Side-chain changes in a minibinder against a HipA-like protein

The starting design was a helical minibinder of 77 residues, modelled against a HipA-like C-terminal domain-containing protein.

Target sequence, possibly one domain of the full protein: MPLVKFTSANLPLGHEEGLCEAVYLSLAERAGLQPPRWQLLPAPEASGARAWLAVERFDRVWRPEDVPGCIHLHSACGLLDADFRAPSLDYEDLIKASGQLCRGVNAAQLQFLRAVFNLFAVNQDDHSKNWAFLQSDGGDWQPAPFYDVTFSPGRFGEHSTAYAGFGKNPPLKAMQKLAAEAGFASWEQARQGIDRVLNALADFSATAKALGVSAETTRLIQQQLDQAYQQNIK

Starting binder sequence: SPWDAEMERLIENYERAARRDGGLGPESVRALVELARLVIKYNSEKAYDKIFDRLNAEGDPRATEAFVLFVVRLAKQ

The binder met the target with three helices. Helix 2 lay against target L79, L80 and F84. Helix 3 formed salt bridges to target R103 and hydrogen bonds around target W141. Helix 4 ran from that tryptophan across target L101, Q100 and A97 to salt bridges with target D93.

All structures and all shifts in binding came from prediction, not experiment. Each variant was built on the best design so far, called the baseline, and compared with it.

D53L, in binder helix 3, gave a large predicted loss. The aspartate had formed a salt bridge with target R103, which leucine, similar in size but uncharged, could not supply. The variant could not be placed on the target with confidence, so its contacts were unknown, but the missing charge pair was a likely cause.

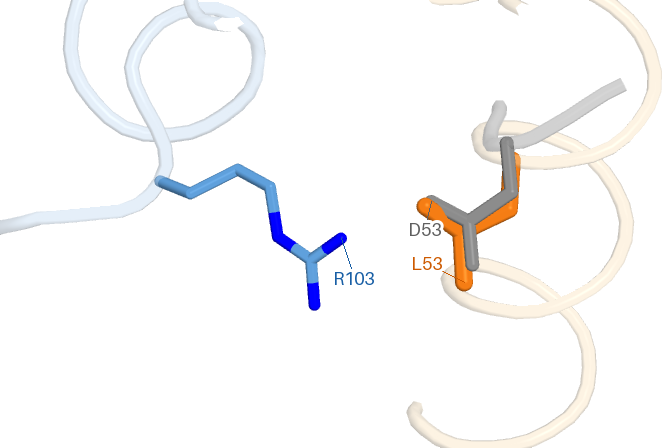
Binder change D53L beside target R103, with the old side chain in gray, the new one in orange and the target in blue. In every panel, a dashed line is a polar contact in that particular model; only those that persist from model to model count as bonds in the text.

V68S, in helix 4, was strongly disfavored by the calculation. Valine had rested against A97, Q100 and L101 on a target helix, and with serine no reliable binding arrangement emerged. A small polar side chain probably left this surface poorly covered, and a hydroxyl is costly to bury without a partner.

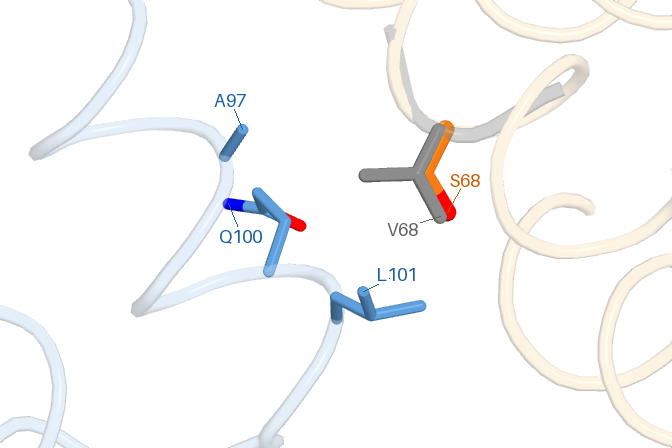
Binder change V68S, laid onto the earlier design's pose, with target A97, Q100 and L101.

With N56S in helix 3, predicted affinity decreased sharply. Asparagine had made hydrogen bonds to target Q135 and W141 and to the backbone of target G139, whereas the variant's position on the target was uncertain. An amide can donate and accept hydrogen bonds through separate atoms, and the shorter serine presumably could not span the same partners.

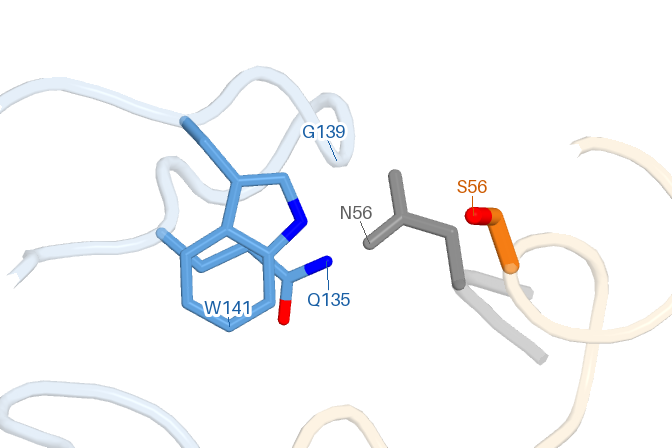
Binder change N56S with target Q135, G139 and W141.

R62E, in helix 4, produced a predicted gain and became the baseline. Arginine had made no consistent target contact, and glutamate only grazed target I71. Elsewhere, binder R73 gained packing against target L80 and a hydrogen bond to the backbone of target P87, while binder V29 lost contact with target L80. The charge reversal may have altered the electrostatics or the seating of the helix, but the glutamate's own contact did not explain the result.

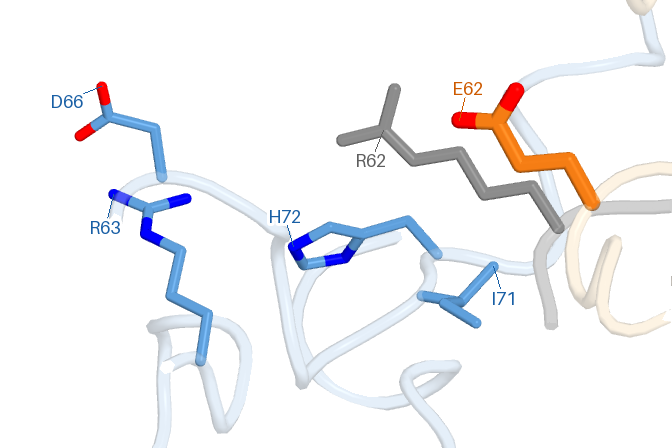
Binder change R62E with target R63, D66, I71 and H72.

E65M, a turn further along helix 4, increased predicted affinity greatly and was carried forward with R62E. Glutamate had lain against target I71 and L73. Methionine kept those neighbors and also reached target H72, L101 and W141, although binder R73 lost its packing on target L80. The likely explanation was that a flexible nonpolar chain filled this largely hydrophobic site without the cost of stripping water from a carboxylate.

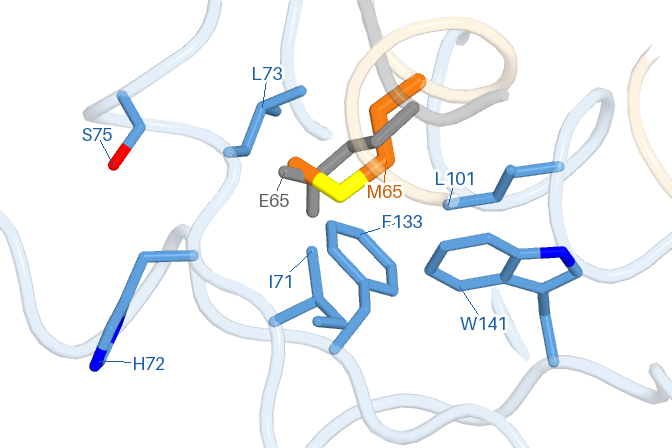
Binder change E65M with target I71, H72, L73, L101, F133 and W141.

N56Q led to a predicted loss and was not kept. Like asparagine, glutamine hydrogen-bonded to target Q135, W141 and the G139 backbone, so the contacts alone did not account for the difference. Its extra methylene may have added strain, or flexibility that had to be given up on binding.

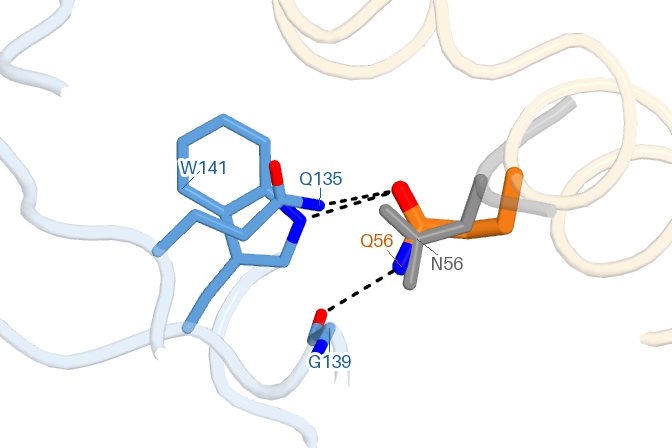
Binder change N56Q with target Q135, G139 and W141.

P61W and M65L, made together in helix 4, were disfavored by the calculation. Tryptophan touched target I71 and W141, just as proline had. Leucine retained target I71 and L73 and added A76, but lost target H72, L101 and W141. The branched leucine may have lacked methionine's reach, though the loss could not be assigned to either change alone.

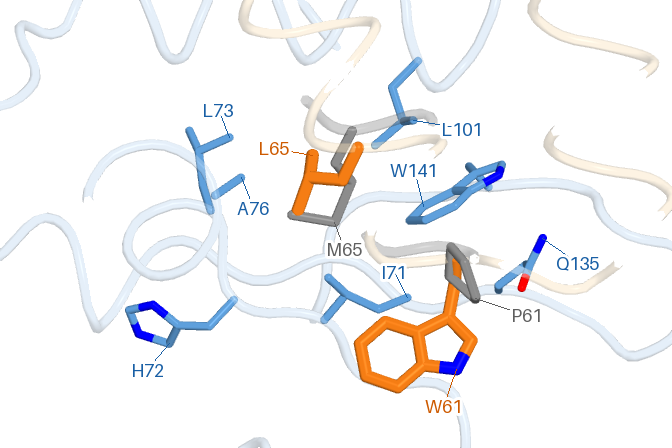
Binder changes P61W and M65L with target I71, H72, L73, A76, L101 and W141.

The pair M65A and V68L brought a large predicted loss. In the baseline, methionine had stretched from target I71 to W141, and valine had sat against target A97, Q100 and L101. The variant yielded no trustworthy model of the complex. Alanine could have left a cavity, leucine could have crowded the target helix, or both.

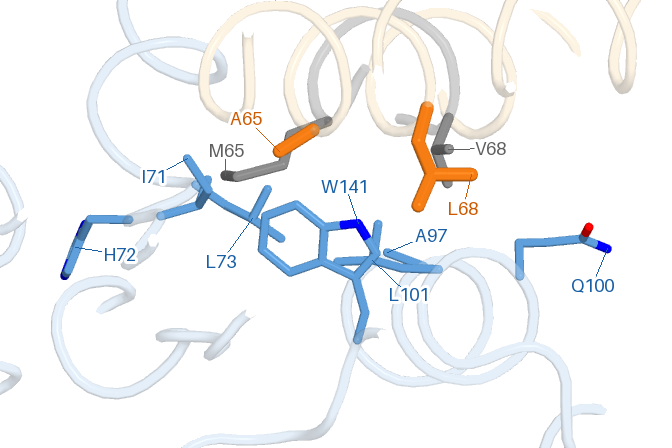
Binder changes M65A and V68L with target I71, L73, A97, Q100, L101 and W141.

M7K, in helix 1, left predicted affinity essentially unchanged, and the baseline stood. Neither methionine nor lysine made a lasting contact with the target, which probably explained why an added charge mattered so little.

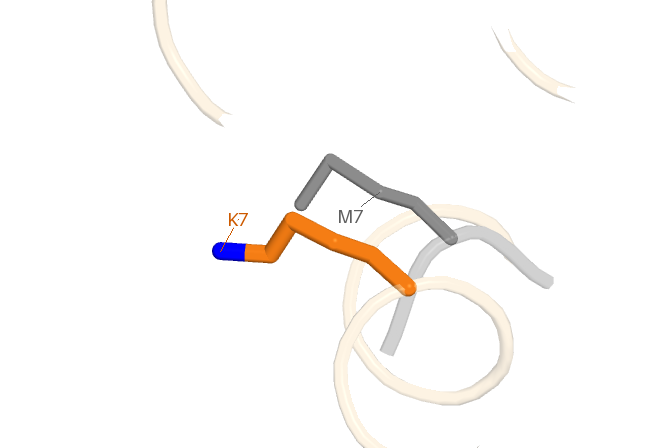
Binder change M7K, with no target residue near enough to be drawn.

The calculation was indifferent to R30H in helix 2, so arginine stayed. Both side chains only brushed target D83. Although arginine and aspartate carry opposite charges, this glancing pair apparently contributed little.

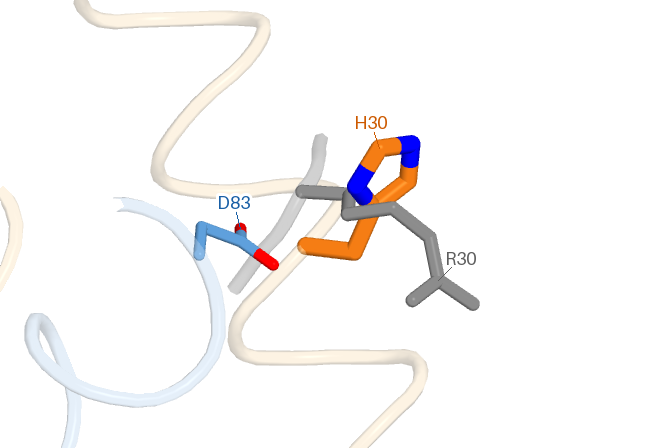
Binder change R30H with target D83.

L69F, in helix 4, gave neither a predicted gain nor a loss and was set aside. Leucine had contacted target L73, A76 and C77. Phenylalanine leaned on target L80 instead, and binder V72 picked up a contact with target D93. One set of packing interactions seemed to have been traded for another of similar worth.

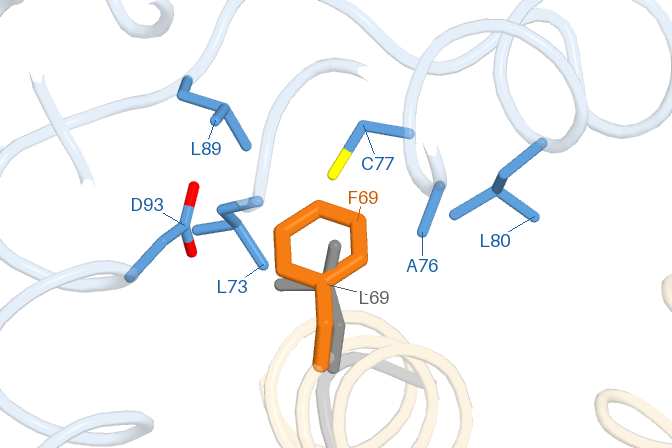
Binder change L69F with target L73, A76, C77, L80 and D93.

With Y48F in helix 3, predicted affinity held level, and the baseline kept its tyrosine. Removing the hydroxyl eliminated a hydrogen bond to the backbone of target Q100, while the ring still lay against that residue. The bond was apparently worth little, perhaps because water could serve as an equally good partner.

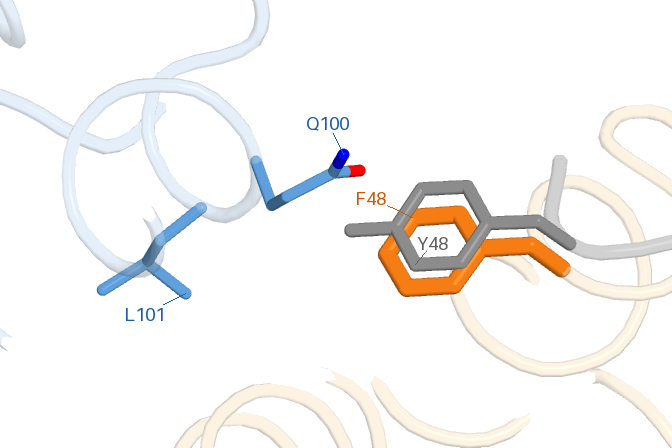
Binder change Y48F with target Q100 and L101.

Y48R and F52Y, made together in helix 3, were favored by the calculation, and both entered the baseline. Arginine gave up the hydrogen bond to the backbone of target Q100 and only skimmed that residue. The new tyrosine preserved phenylalanine's packing against target L101 and R103 and added a hydrogen bond to the L101 backbone. Binder D49 also gained a backbone hydrogen bond with target R103. The added bonds offered a plausible explanation, but neither change was tried alone, so the credit belonged to the pair.

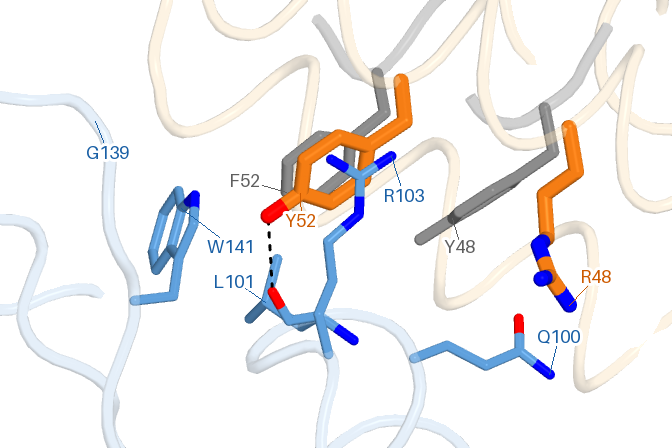
Binder changes Y48R and F52Y with target Q100, L101 and R103.

L24Q, in a binder loop, made no appreciable difference to predicted affinity and was not adopted. Leucine had packed against target L79, which glutamine scarcely reached. This suggested that the loop's hydrophobic contact carried little of the interface.

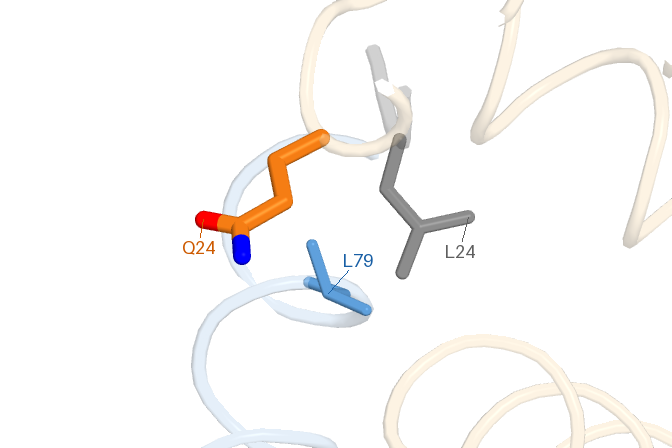
Binder change L24Q with target L79.

R48K was neutral in the calculation, leaving arginine in place. Where arginine had hardly met target Q100, lysine packed against it and formed a hydrogen bond. As with Y48F, the extent of contact with that glutamine seemed to matter little.

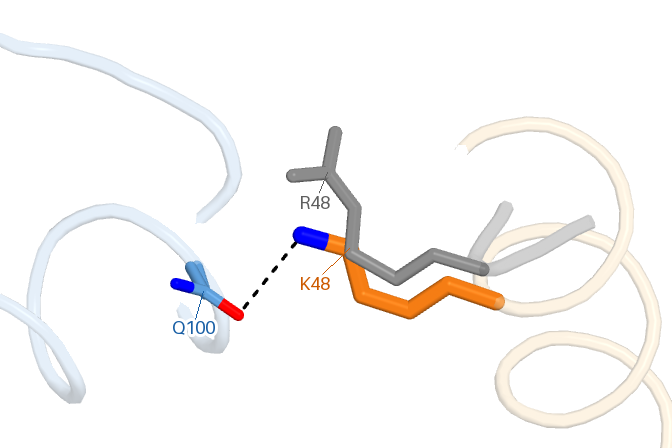
Binder change R48K with target Q100.

The best design overall carried Y48R, F52Y, R62E and E65M. It showed a large predicted gain over the start, and its interface was modelled with confidence.

Final binder sequence: SPWDAEMERLIENYERAARRDGGLGPESVRALVELARLVIKYNSEKARDKIYDRLNAEGDPEATMAFVLFVVRLAKQ

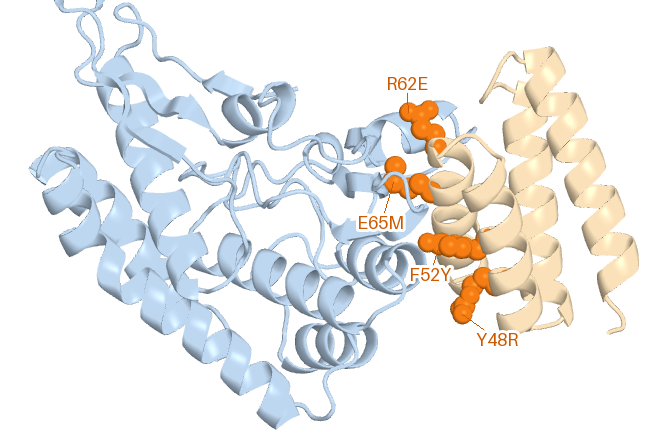
The whole final complex, with the target in pale blue, the binder in pale orange and the side chains that differ from the start as orange spheres.

Taken together, the predictions favored a hydrophobic center on binder helix 4. Position 65 was best served by a long, flexible nonpolar side chain, the methionine that finally lay against target L101, F133 and W141. Position 68 suited a compact valine against target A97, Q100 and L101. Around them, binder P61 and T64 covered target W141, binder V72 met target K96 and A97, and binder R73 and K76 paired with target D93, although none of these was tested singly. Glutamate was preferred to arginine at binder position 62, for reasons that remained unclear.

On helix 3, the predictions favored closely matched polar groups: aspartate at 53 opposite target R103, and asparagine at 56 among target Q135, G139 and W141. Tyrosine at 52, bonded to the backbone of target L101, was favored in combination with arginine at 48. Binder positions 7, 24, 30, 48 and 69 tolerated the single changes tried without predicted benefit. What the calculation argued against was replacing the charge at 53 with a nonpolar group, shortening or lengthening the side chain at 56, placing an acid at 65 or a small polar residue at 68, and giving up the methionine at 65 while adding bulk at 61 or 68.